# Reading the interface between a minibinder and a phasin

A lone tyrosine stands out in this mostly helical binding site, amid alanines, threonines and larger nonpolar side chains. The target is a TIGR01841 family phasin from Hyphobacterium, and the binder is a 63-residue minibinder that meets it mainly through two helices.

Target sequence: MKNAQTAANETIEQMTTAGNQAFKEGFEKSLKSVNELNAFQKENVEAVIASATAAGKNAEVLNTNAVAYAKTSMESAVAATKALTTAKSVQDMIEVQTDFVKSSMDMFMSEMTKTSELYAGAVKEVTKPINDRVAASVEMVQSAR

Starting binder: SAELERIIREFARLVFEILAPLPDERAARVPNVIGYGVRIAMGPAAAELFLRFYEEEYRRANN

This is the structural model for those sequences.
Amino acid sequence: MKNAQTAANETIEQMTTAGNQAFKEGFEKSLKSVNELNAFQKENVEAVIASATAAGKNAEVLNTNAVAYAKTSMESAVAATKALTTAKSVQDMIEVQTDFVKSSMDMFMSEMTKTSELYAGAVKEVTKPINDRVAASVEMVQSAR
Amino acid sequence: SAELERIIREFARLVFEILAPLPDERAARVPNVIGYGVRIAMGPAAAELFLRFYEEEYRRANN
């Protein structure tokens, strides 16, 4: 009635079912890994975009600062021009020239400090998204053992 | 840059307009004094541009 044929069929069916289960589990793990890699790469692309966006924004900040400094320097030059036209003696002219030189040095020193601070801030903002992705990559590798 | 060059040109014209009513003798020193301050504040390239643009305004006015 039930014979060796039936028992063999049940064993084959169990082995086929177990093989199908193992394949499904392996496929699901592979699909999950692909999805995680896709998400990881999406975040990497977003970080490159964020860095480029920060570079553009900070380039505009640096340019705006340079233009403002040029305008301030030229306004000081105009004020010195007017002062020189009203000077009544050689001593008055020397005093105006000395004051203009001092003011020009103070403006330059102040501008160098300000530009250095803007540049350091720009570097920080441009590199942060990339540095965050490097840190995430290290964490991901360490988590994967 | 083109924007900074334009700013320097505009201020050179303004400096010329301020000096234009003065006798040449009184006005002669002023561009070099201003150019020296510009060199300190903005560097030698900016000073050269300022003096060049000032000279262009002078030539234009005296044809």
């Amino acid at each position: 009635m039930k014979n060796a044929q039936t028992a063999a069929n049940e064993t084959i069916e169990q082995m086929t079912t177990a093989g199908n289960q193992a394949f499904k589990e392996g496929f699901e793990k592979s699909l999950k890994s692909v999805n995680e890699l896709n998400a990881f790469q999406k975040e990497n692309v977003e970080a490159v975009i964020a860095s480029a966006t920060a570079a553009g924004k900070n380039a505009e900040v640096l340019n705006t600062n340079a233009v403002a400094y040029a305008k301030t320097s030229m306004e000081s030059a105009v004020a010195a021009t007017k002062a020189l036209t009203t000077a009544k003696s050689v001593q008055d002219m020397i005093e105006v020239q000395t004051d203009f030189v001092k003011s020009s040095m103070d403006m330059f020193m102040s501008e160098m400090t300000k530009t250095s601070e803007l540049y350091a801030g720009a570097v920080k903002e441009v590199t942060k998204p990339i540095n965050d992705r490097v840190a995430a990559s290290v964490e991901m590798v360490q988590s994967a053992r | 840059s083109a924007e900074l060059e334009r700013i320097i040109r505009e201020f050179a014209r303004l400096v010329f307009e301020i000096l234009a009513p003065l006798p040449d003798e009184r006005a002669a020193r002023v561009p070099n004094v201003i150019g020296y301050g510009v060199r300190i504040a903005m560097g030698p390239a900016a000073a050269e541009l300022f003096l060049r643009f000032y000279e262009e305004e002078y030539r234009r006015a005296n044809n």

All structures and outcomes here are computed predictions, and none has been tested experimentally. Each round mutates the running best and is compared with it.

## Round 1: Position 30

Changing V to I at position 30, in the binder's second helix, is predicted to improve binding greatly. Valine rests against target T81 and L84, while isoleucine contacts only L84. Its extra carbon may fill the space beside that leucine better, though the contacts alone don't explain so large a gain. This variant becomes the running best.

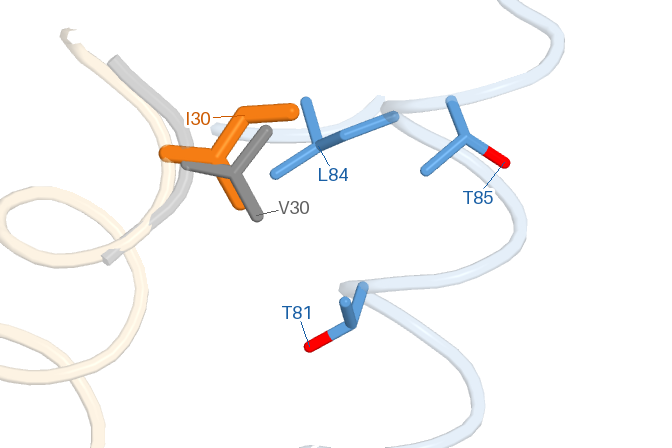
V to I at position 30, with the old side chain in gray, the new one in orange, and target T81, L84 and T85 in blue. Throughout, dashed lines are the polar contacts of just the one model drawn; the discussion ignores those that don't recur across predictions.

## Round 2: Position 11

In the first helix, F to I at position 11 is expected to hurt badly. The phenylalanine lies across target M74, A77 and V78, but with isoleucine the binder cannot be placed reliably. A side chain that branches next to the backbone may fit this spot poorly. F11 stays.

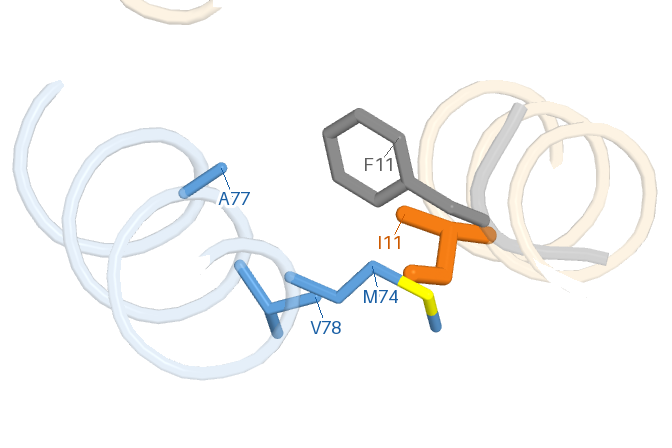
F to I at position 11, overlaid on the earlier pose beside target M74, A77 and V78.

## Round 3: Positions 18 and 26

Combining I to L at position 18 with R to Q at position 26 is predicted to weaken binding sharply. In the running best, first-helix I18 contacts target T81 and K82, and second-helix R26 hydrogen bonds to the target backbone at T85 and A87. The variant has no dependable binding mode and is dropped. Altered packing or glutamine's shorter reach could be responsible.

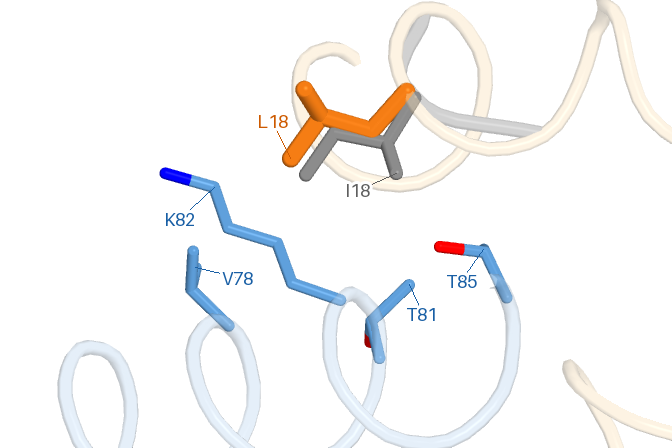
I to L at position 18, overlaid on the earlier pose near target V78, T81, K82 and T85.

## Round 4: Positions 4 and 7

With L to I at position 4 and I to L at position 7, both in the first helix, the design is expected to be a stronger binder. Position 4 goes from grazing target A66 and A70 to sitting firmly against A66, V67 and A70. Position 7 gives up target A70 but keeps K71 and M74. Closer packing over the small alanines is a plausible cause, although neither mutation is tested alone. Both carry forward.

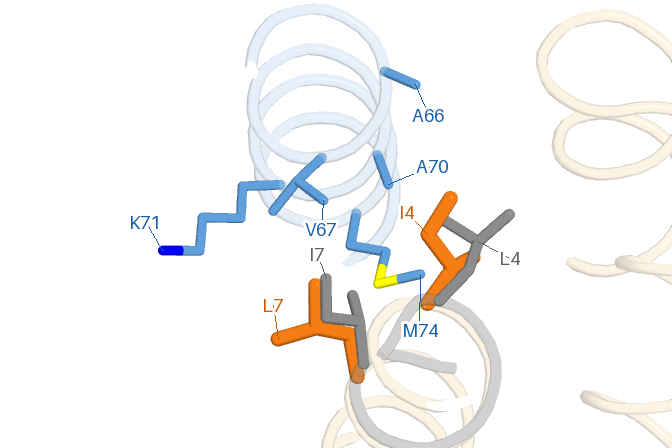
L to I at position 4 and I to L at position 7, with target A66, V67, A70, K71 and M74.

## Round 5: Position 33

Mutating V to Y at position 33 is expected to reduce affinity severely. This second-helix valine nestles against target L84 and Q97, whereas the tyrosine variant yields no convincing complex. The ring is probably too large for the space, and valine is retained.

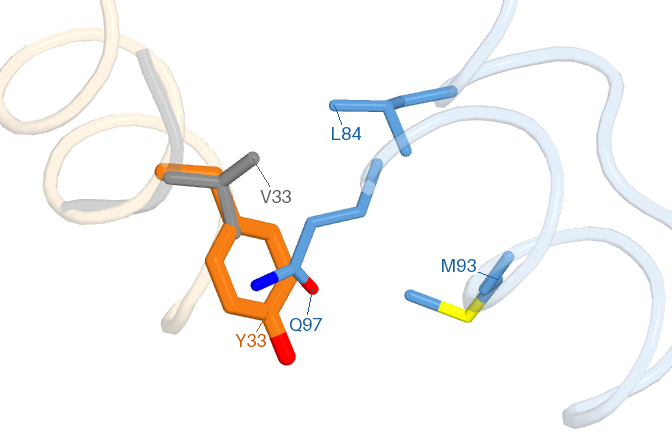
V to Y at position 33, superimposed on the earlier pose with target L84, M93 and Q97.

## Round 6: Position 19

Near the end of the first helix, L to Y at position 19 is predicted to impair binding heavily. Leucine leans on target T81, and with tyrosine the binder's placement becomes uncertain. A compact aliphatic group likely suits that threonine better than a long ring with a polar tip. The running best is unchanged.

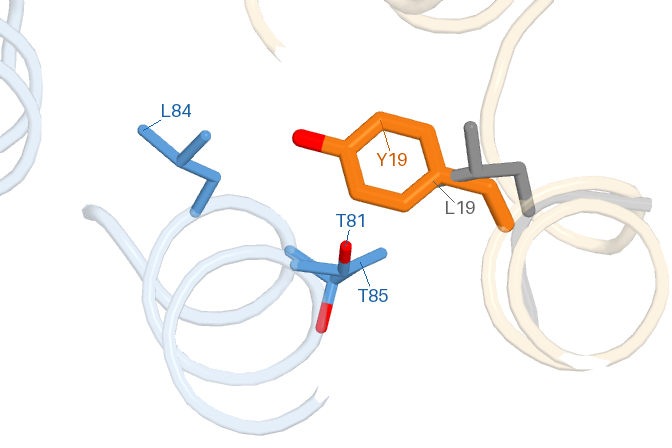
L to Y at position 19, overlaid on the earlier pose near target T81, L84 and T85.

## Round 7: Positions 18 and 19

The pair I to V at position 18 and L to I at position 19 is expected to give a weaker binder. Position 18 still meets target T81 and K82, and position 19 still meets T81, so the contacts don't account for the loss. Exact side-chain shape may matter here. Neither mutation is kept.

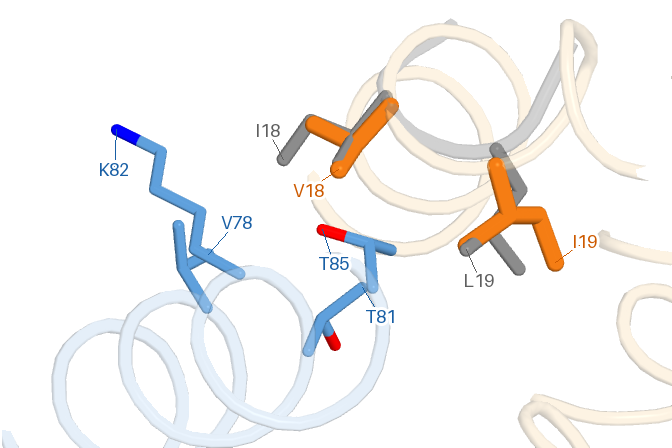
I to V at position 18 and L to I at position 19, with target V78, T81, K82 and T85.

## Round 8: Position 34

Switching I to K at position 34, in the second helix, is predicted to weaken binding drastically. Isoleucine fits among target A80, T81 and F100, while the lysine variant finds no reliable arrangement. Burying a charge in this largely nonpolar patch is probably too costly, and I34 stays.

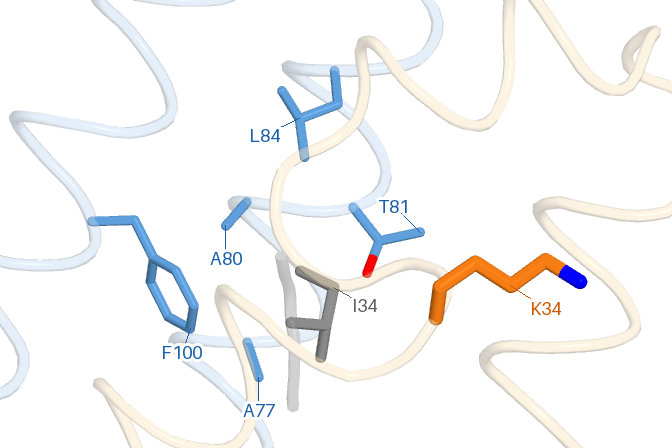
I to K at position 34, superimposed on the earlier pose with target A77, A80, T81, L84 and F100.

## Round 9: Position 36

Further along that helix, Y to S at position 36 leaves predicted binding about the same. Tyrosine lies against target V101, which serine only brushes. That suggests the ring contributes little. The running best keeps Y36.

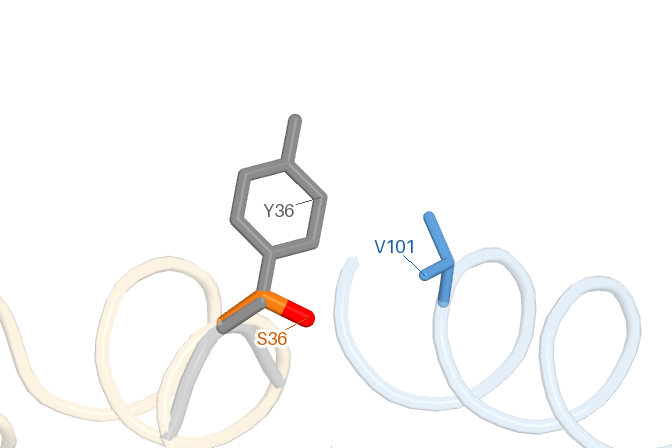
Y to S at position 36, next to target V101.

## Round 10: Position 37

The mutation G to M at position 37 is expected to hurt a great deal. This second-helix glycine makes only light contact with target F100 and S104, and methionine leaves the complex poorly defined. The helices may approach too closely here to admit a long side chain. Glycine remains.

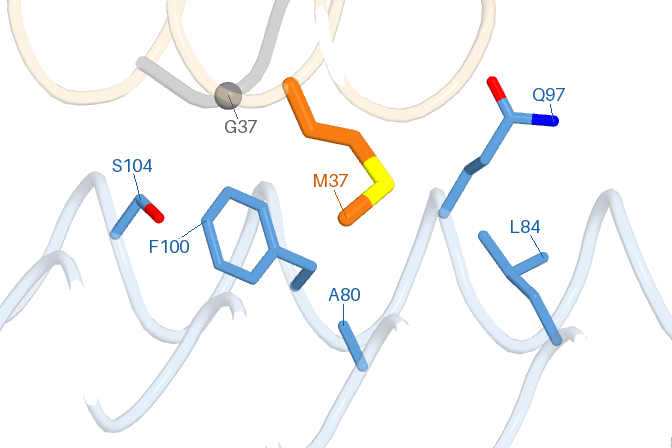
G to M at position 37, among target A80, L84, Q97, F100 and S104.

## Round 11: Position 19

With L to Q at position 19, the design is expected to be a far weaker binder. Leucine's contact with target T81 disappears, and glutamine finds no lasting partner. Binder R29 picks up target M93, apparently without making up the difference. Together with the tyrosine result, this suggests a need for an aliphatic side chain, and L19 stays.

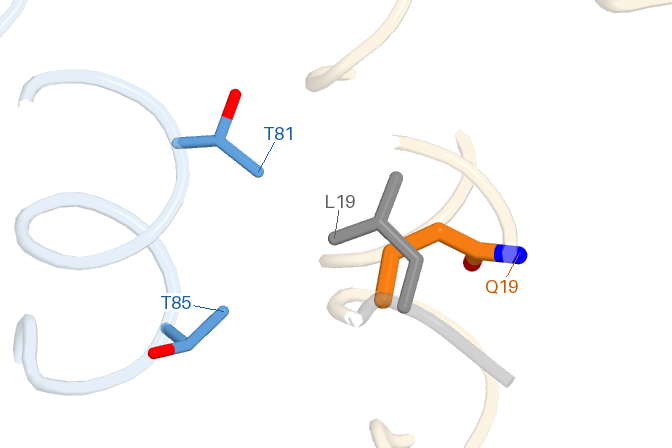
L to Q at position 19, beside target T81 and T85.

## Round 12: Positions 14 and 38

Pairing L to F at position 14 with V to A at position 38 is predicted to impair binding severely. Beforehand, first-helix L14 rests on target V78 and second-helix V38 skims target F100. Afterward, the binder has no trustworthy placement. The ring could crowd the interface or the alanine could leave a gap, but the effects can't be separated. Both mutations are discarded.

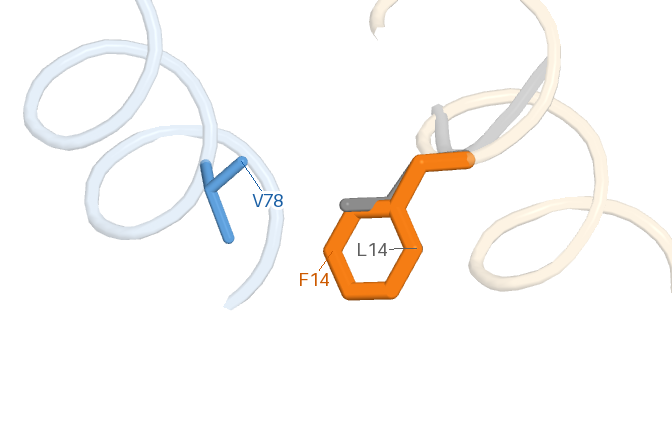
L to F at position 14, next to target V78.

## Round 13: Position 7

Changing L to H at position 7 is expected to reduce affinity greatly. Leucine lies along target K71 and M74, whereas the histidine variant does not settle into a clear pose. A polar ring is likely a poor match for methionine and the hydrocarbon stem of lysine. L7 is retained.

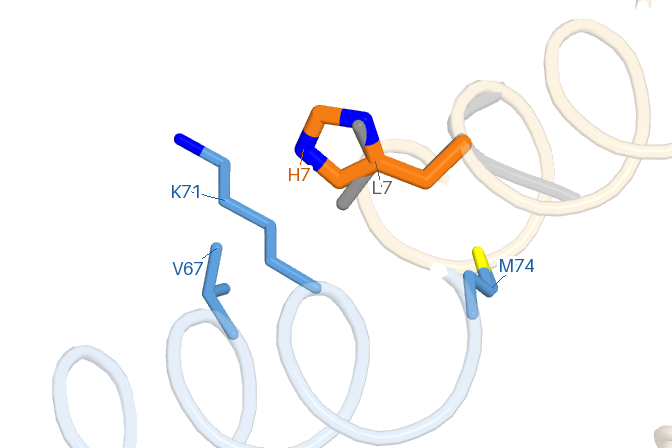
L to H at position 7, overlaid on the earlier pose with target V67, K71 and M74.

## Round 14: Position 8

In the first helix, I to A at position 8 is predicted to weaken binding. Isoleucine presses against target M74, which alanine hardly reaches. Binder I4 also loses target A66 and A70, so I8 may help seat the start of the helix. The mutation is not kept.

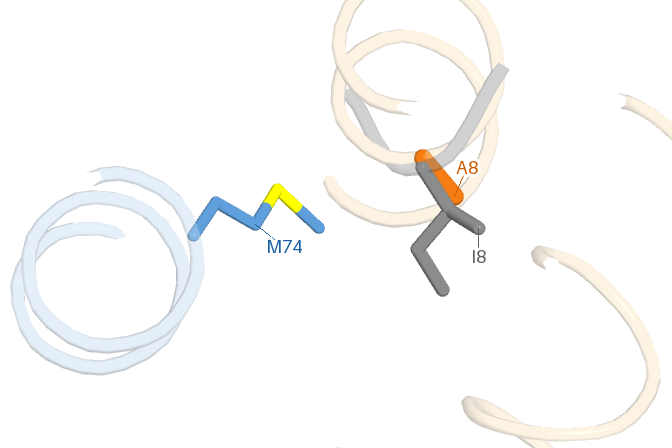
I to A at position 8, beside target M74.

## Round 15: Position 30

Going from I to V at position 30 restores the starting residue and is expected to hurt substantially. The contact with target L84 is lost, valine has no consistent target partner, and the binder shifts position. This agrees with round 1 and suggests that isoleucine helps anchor the pose. I30 stays.

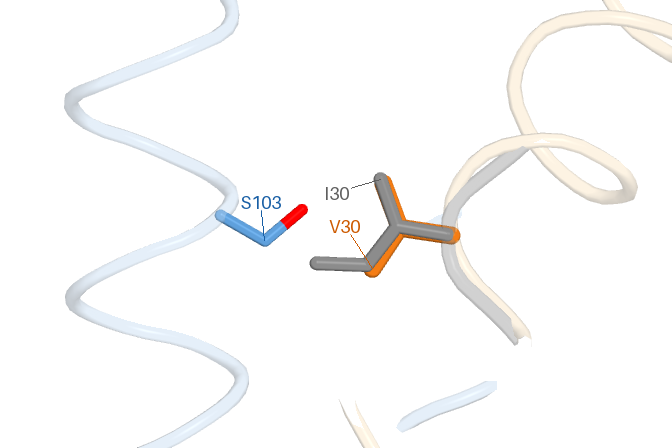
I to V at position 30, with the old binder laid onto the new pose and target S103 shown.

## Round 16: Positions 3 and 37

Together, E to Q at position 3 and G to Q at position 37 are predicted to impair binding sharply. First-helix E3 contacts target V67 and G37 lightly meets target F100 and S104, but the variant cannot be positioned with confidence. Round 10 makes crowding at position 37 the likelier cause, without clearing position 3. Neither mutation carries forward.

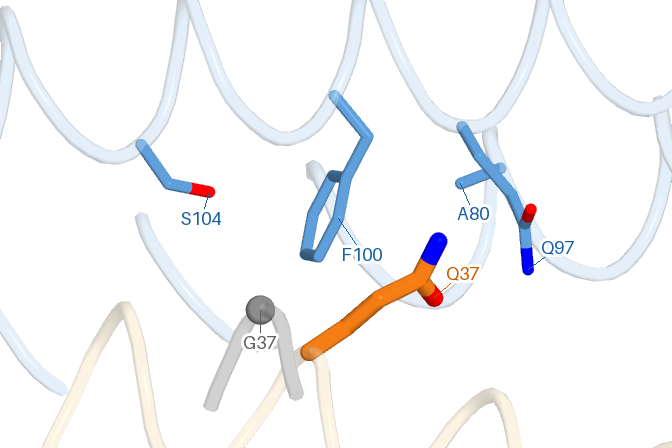
G to Q at position 37, among target A80, Q97, F100 and S104.

## Round 17: Positions 7 and 41

Combining L to M at position 7 with A to G at position 41 is expected to make little difference to affinity. Methionine keeps leucine's contacts with target K71 and M74 and adds A70. In the second helix, position 41 keeps its backbone hydrogen bond to target Y69, an interaction that needs no binder side chain. The running best stays as it is.

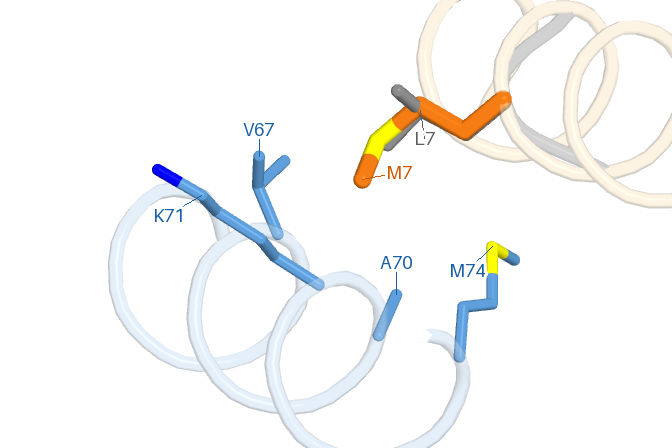
L to M at position 7, with target V67, A70, K71 and M74.

## Round 18: Position 11

Mutating F to A at position 11 is predicted to strengthen binding. Alanine keeps target M74 but gives up A77 and V78. Meanwhile, binder L7 gains target A70, binder V15 gains target V78 and T81, and binder M42 loses target M74.

Removing the ring may let the first helix settle closer to the target. Isoleucine, tried on an earlier background in round 2, is also smaller than phenylalanine, but its branch could obstruct that settling while failing to replace the ring's packing. The alanine variant becomes the running best.

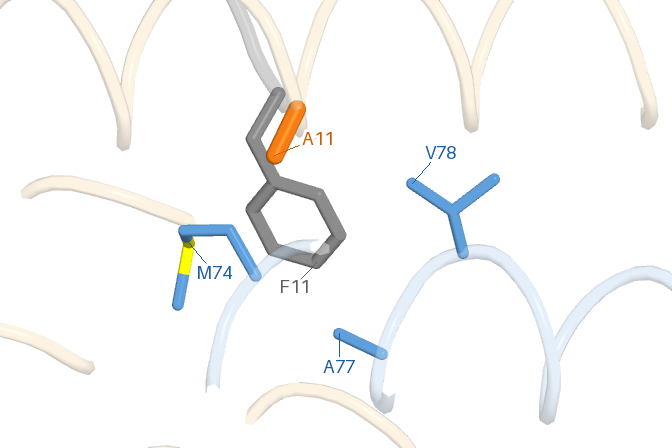
F to A at position 11, beside target M74, A77 and V78.

## Round 19: Position 15

One helical turn further on, V to E at position 15 leaves predicted binding essentially unchanged. Valine contacts target V78 and T81, while glutamate keeps only T81, and binder I34 loses its own T81 contact. The contacts don't explain this tolerance, though the charged tip may be able to reach solvent. V15 is retained.

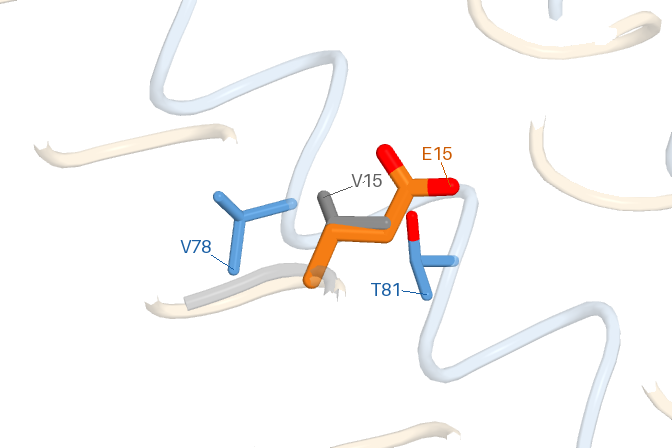
V to E at position 15, near target V78 and T81.

## What this target wants from a binder

The best design overall comes from round 18 and is expected to be a far stronger binder than the start. It carries L to I at position 4, I to L at position 7, F to A at position 11 and V to I at position 30.

Final binder: SAEIERLIREAARLVFEILAPLPDERAARIPNVIGYGVRIAMGPAAAELFLRFYEEEYRRANN

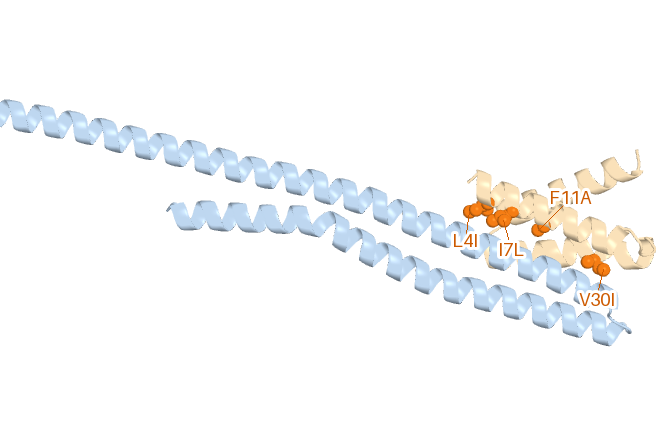
The whole final complex, with the target in pale blue, the binder in pale orange, and side chains that differ from the start as orange spheres.

The predictions favor a closely fitted aliphatic face on the binder's first helix. I4, L7 and I8 cover the target from A66 to M74, while L14, V15, I18 and L19 cover V78 to K82. At binder position 11, alanine is preferred to phenylalanine, and isoleucine fares poorly.

On the second helix, they favor isoleucine at position 30 against target L84, a compact valine at 33, a nonpolar residue at 34 near target F100, and glycine at 37. The modelled hydrogen bonds run from binder R26 to the backbone of target T85 and from the binder backbone at 41 to target Y69. Binder positions 15 and 36 look more forgiving, as does methionine at 7 paired with glycine at 41.

The predictions disfavor tyrosine at binder positions 19 and 33, long side chains at 37, trimming position 8 to alanine, and polar or charged residues at 7, 19 and 34.